Engineer: The binder covers a patch of helices and adjoining loops on a heavy-metal-associated domain-containing protein from Streptosporangiaceae.

The target sequence is MITSTYVVQGMNCQHCVNSITETVGELSGVTGVLVDLPTGTMNVTSPSPVDADTIRQAVEEAGFQVA

The starting antibody Fv is VH: EVQLVQSGAEVKKPGSSVKVSCKASGYTSDDYAMHWVRQAPGQGLEWIGEIDPENGLTNYNQKFKDRATLTVDKSTSTAYMELSSLRSEDTAVYYCARDREENWYYAALDIWGQGTLVTVSS VL: DIQMTQSPSSVSASVGDRVTITCKASQGVRKRLAWYQQKPGKSPKLLIYAANILASGVPSRFSDSGSGTDFTLTISSLQPEDFATYFCQQSFGTSLTFGGGTKVEIK

Analyst: Every structure, and every verdict on whether a mutation strengthens, weakens or maintains binding, is computed rather than measured. HC and LC mark the binder's heavy and light chains, each numbered sequentially; unmarked residues are the target's.

Engineer: With the starting design as the reference, what does HC T58L do?

Analyst: The threonine only grazes Asn12. Predicted affinity is about the same. Leucine also grazes Asn12, so this side chain probably contributes little.

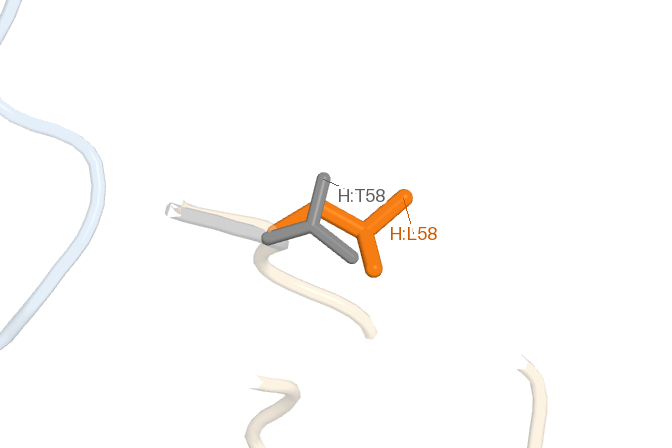
HC T58L, with the old side chain gray and the new orange; target residues, blue in close-ups, are too distant to appear here. The close-ups each come from a single predicted structure, whose polar contacts are dashed; the text counts only contacts that most of the models share.

Engineer: And HC E50W?

Analyst: The glutamate lies against Cys13 and His15 and hydrogen-bonds to the latter. Predicted binding is far weaker, with no reliable pose. Tryptophan likely crowds the site while removing a hydrogen-bond acceptor.

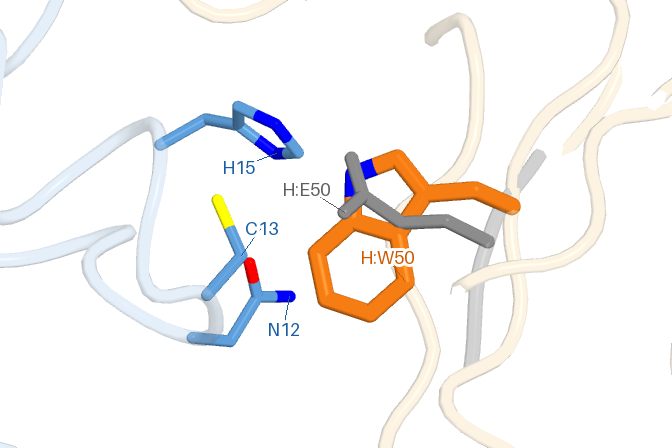
HC E50W beside target Asn12, Cys13 and His15.

Engineer: What about HC Y105L with LC R30S and R32G?

Analyst: HC Tyr105 contacts Asn18. LC Arg30 forms salt bridges with Glu26 and Glu61, while LC Arg32 pairs with Glu22 and bonds to Asn18's backbone. The candidate scores far below the reference and has no dependable pose. Losing both positive charges facing this acidic patch is a plausible cause.

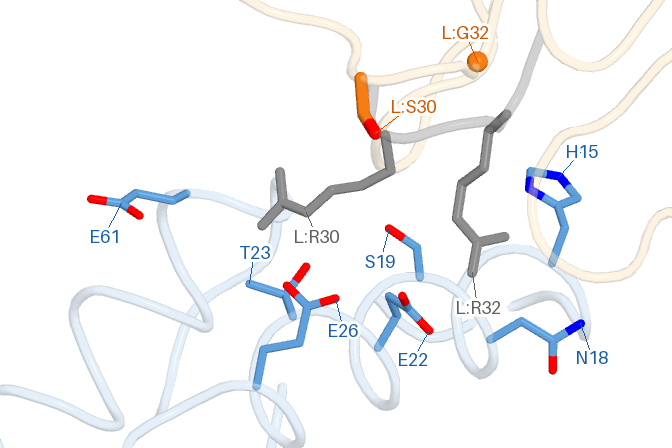
LC R30S and R32G near target Glu22, Glu26 and Glu61.

Engineer: HC L57D and Y105W, plus LC L96Y?

Analyst: The original residues touch Leu37, Asn18 and His15, respectively. Predicted affinity decreases sharply, leaving the contacts uncertain. Charge beside hydrophobic Leu37 or bulk against His15 could be responsible.

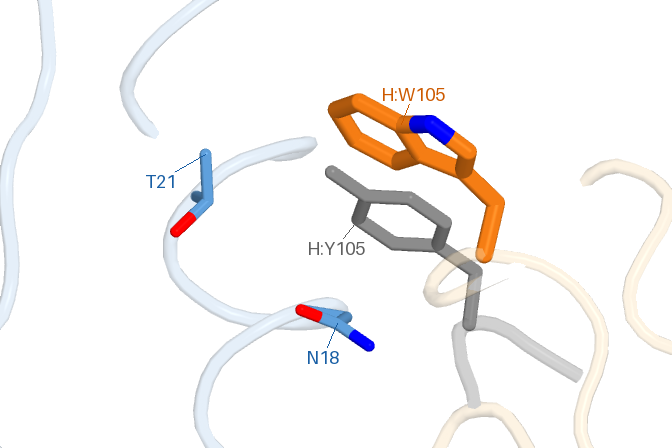
HC Y105W laid onto the earlier pose, near target Asn18 and Thr21.

Engineer: How does HC W104N fare with LC R30H and S91Q?

Analyst: HC Trp104 touches Gln14 and bonds through its backbone to Asn18; LC Arg30 has its salt bridges; LC Ser91 skims His15 and Ser19. The candidate scores level with the reference. The asparagine makes little contact, but LC His30 hydrogen-bonds to Glu26 and LC Gln91 to His15, perhaps offsetting the losses.

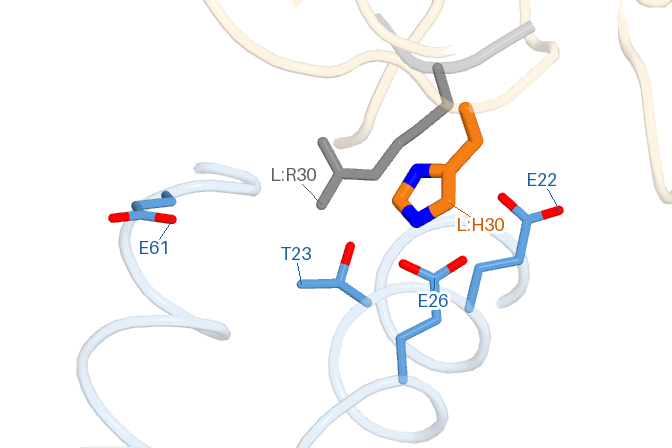
LC R30H beside target Glu22, Thr23, Glu26 and Glu61.

Engineer: And HC W104Q with LC R32L and L96Y?

Analyst: These replace the tryptophan at Gln14, the arginine at Glu22 and the leucine at His15. The candidate greatly underperforms in silico, without a trustworthy pose. Leucine cannot pair with Glu22, and tyrosine may crowd His15, but neither effect is isolated.

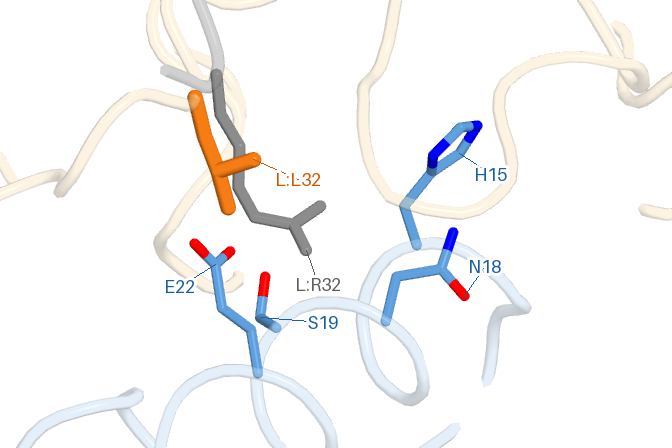
LC R32L near target Asn18, Ser19 and Glu22.

Engineer: What of HC H35S, L57D and Y105S?

Analyst: The histidine brushes His15, the leucine meets Leu37 and the tyrosine meets Asn18. Predicted affinity is much lower, and placement is uncertain. Aspartate beside Leu37 is again a suspect, though removing the rings may also matter.

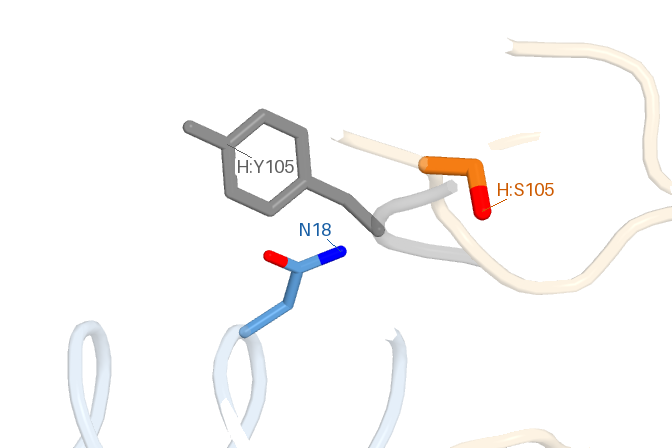
HC Y105S beside target Asn18.

Engineer: Suppose HC Y105L comes with LC R32N?

Analyst: Both old residues contact Asn18, and the arginine bridges to Glu22. Predicted binding is essentially unchanged. HC Leu105 makes only glancing contact, while LC Asn32 hydrogen-bonds to Asn18 and Glu22, so a neutral polar partner apparently suffices. The earlier loss involving HC Y105L therefore more likely reflects its LC mutations.

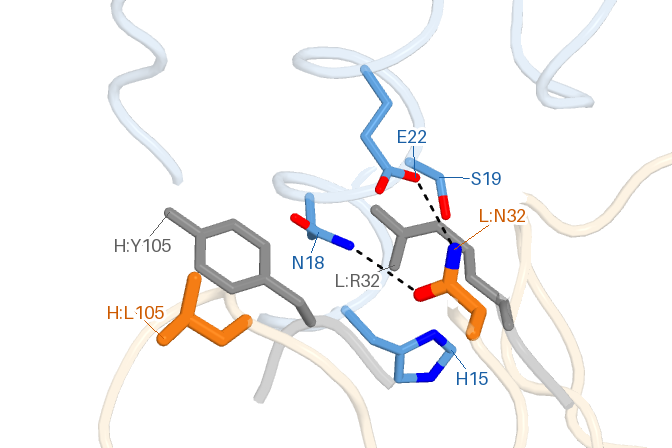
LC R32N and HC Y105L near target Asn18 and Glu22.

Engineer: HC T58S and W104I, together with LC G93F?

Analyst: The threonine grazes Asn12, the tryptophan contacts Gln14 and Asn18, and the glycine's backbone bonds to His15 and Ser19. Predicted affinity holds roughly steady. HC Ile104 has no lasting contact, but LC Phe93 rests on Ala62 and LC Ser91 gains a backbone bond to His15, possibly compensating.

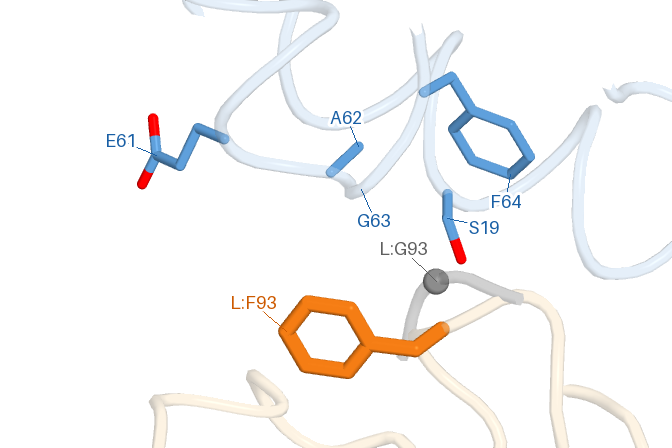
LC G93F near target Ser19, Ala62 and Phe64.

Engineer: What happens with HC A107G?

Analyst: The alanine sits against His15. Predicted affinity increases, and this candidate becomes the reference. Glycine scarcely reaches His15, while HC Leu57 gains contact with Asn12. Removing the methyl group may let the loop and target settle together more comfortably.

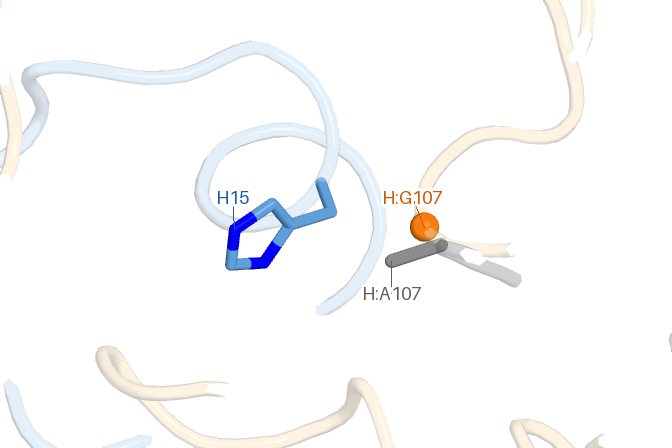
HC A107G beside target His15.

Engineer: On that background, LC L96I?

Analyst: The leucine presses against His15. The candidate scores on a par with the reference, which stays. Isoleucine keeps the contact, presumably because it is similarly sized and nonpolar.

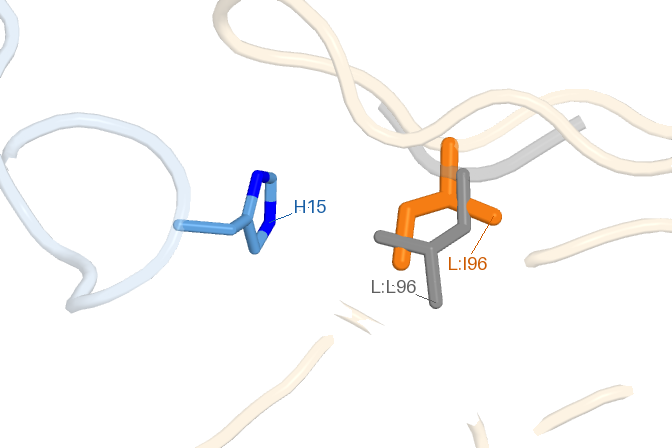
LC L96I beside target His15.

Engineer: How about HC Y105K with LC R32P?

Analyst: The tyrosine now only brushes Asn18, while the arginine still holds Asn18 and Glu22. Predicted binding is much weaker, with no credible pose. Proline cannot donate those hydrogen bonds and may distort the loop, although the lysine could contribute.

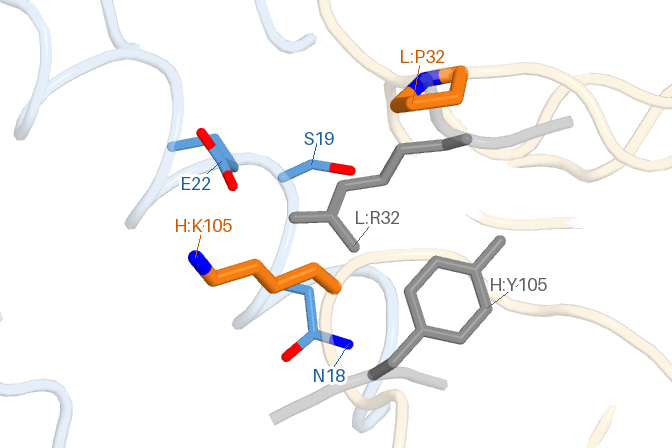
LC R32P and HC Y105K near target Asn18, Ser19 and Glu22.

Engineer: And HC E101Q?

Analyst: The glutamate has no persistent target contact. Predicted affinity is comparable. Glutamine has none either, so this charge seems unimportant to the interface.

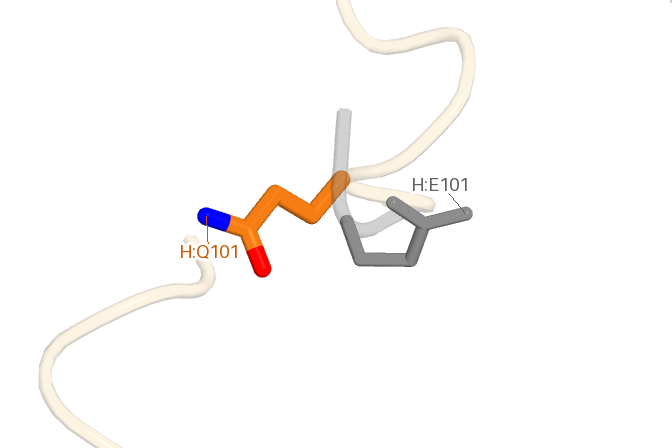
HC E101Q, with no target residue near enough to draw.

Engineer: What about HC N103R with LC R30K and F92I?

Analyst: HC Asn103 skims Asn18, and LC Arg30 bridges to Glu26 and Glu61. LC Phe92 nestles among Ser19, Thr23, Glu61 and Ala62. The candidate scores far below the reference, and its pose is unresolved. Isoleucine may fill the ring's space poorly, but any of these mutations could share the blame.

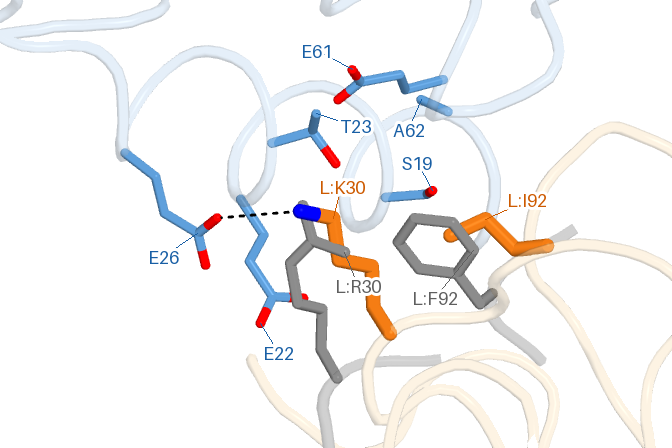
LC R30K and F92I near target Thr23, Glu26, Glu61 and Ala62.

Engineer: And LC F92N alone?

Analyst: Besides filling that space, the phenylalanine bonds through its backbone to Ser19. Predicted affinity decreases steeply. No reliable pose emerges, but this isolated mutation suggests that a small polar amide cannot replace a broad hydrophobic ring between the helices.

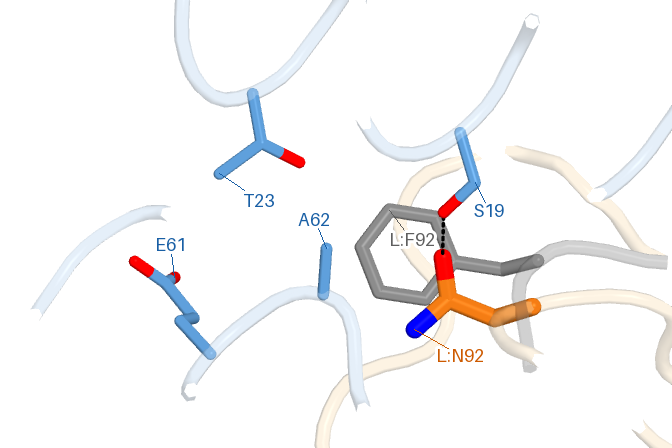
LC F92N among target Ser19, Thr23, Glu61 and Ala62.

Engineer: What do LC R32H and T94K do?

Analyst: The arginine engages Asn18 and Glu22, and the threonine touches Phe64. The candidate outperforms the reference in silico and replaces it. LC His32 hydrogen-bonds to Glu22, LC Lys94 lies against Phe64, and HC Tyr106 picks up Asn18. Histidine may provide a compact polar partner while lysine's hydrocarbon stretch suits the aromatic ring, but neither earns separate credit.

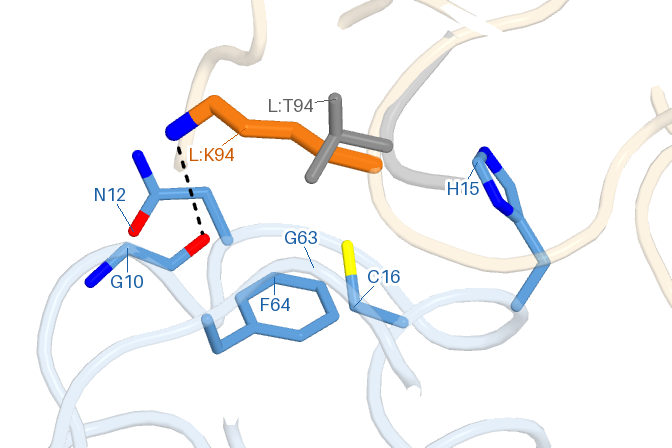
LC T94K near target Gly10, Cys16 and Phe64.

Engineer: From there, HC W104D and L109M with LC N52S?

Analyst: The tryptophan's backbone bonds to Asn18; the other residues lack stable target contacts. Predicted binding is stronger, making this the reference. HC Asp104 only grazes Asn18, and the methionine and serine stay out of steady contact. LC Gln27 gains a bond to Glu61's backbone and LC Phe92 a backbone bond to Ser19, while LC Gly93 loses its bonds. These exchanges do not clearly explain the gain.

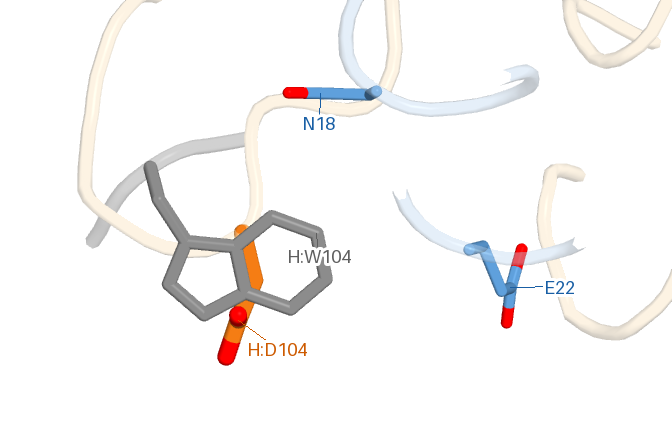
HC W104D near target Asn18 and Glu22.

Engineer: Which design is best overall?

Analyst: That one, carrying HC W104D, A107G and L109M with LC R32H, N52S and T94K. Its predicted affinity is far higher than the starting design's, with moderate confidence in the modelled interface.

Its sequence is VH: EVQLVQSGAEVKKPGSSVKVSCKASGYTSDDYAMHWVRQAPGQGLEWIGEIDPENGLTNYNQKFKDRATLTVDKSTSTAYMELSSLRSEDTAVYYCARDREENDYYGAMDIWGQGTLVTVSS VL: DIQMTQSPSSVSASVGDRVTITCKASQGVRKHLAWYQQKPGKSPKLLIYAASILASGVPSRFSDSGSGTDFTLTISSLQPEDFATYFCQQSFGKSLTFGGGTKVEIK

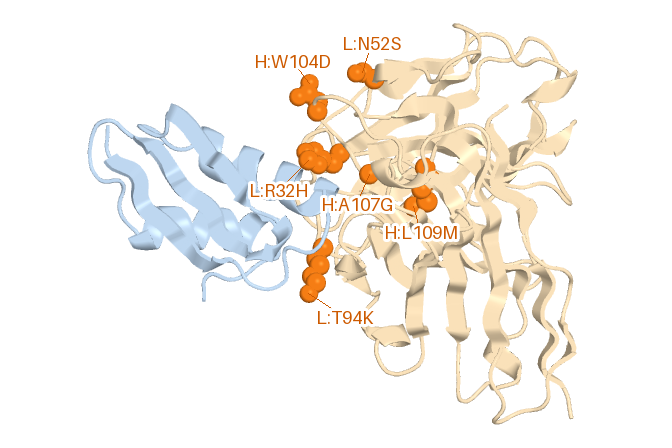
The final complex, with the target pale blue, the binder pale orange and mutated side chains as orange spheres.

Engineer: So what does this target want from a binder?

Analyst: The predictions favor an aromatic ring at LC 92 between the helices and glutamate at HC 50 bonding to His15, the positions where single mutations cost most. Around His15, they favor glycine at HC 107 and a medium aliphatic side chain at LC 96.

Combined mutations give softer evidence for arginine or histidine at LC 30 facing Glu26, a hydrogen-bond donor at LC 32 facing Glu22, leucine at HC 57 against Leu37, and lysine at LC 94 along Phe64. HC 104 need not be aromatic. The predictions argue against crowding His15, placing an acid beside Leu37, stripping the acidic patch of polar partners, or giving up the ring of LC Phe92.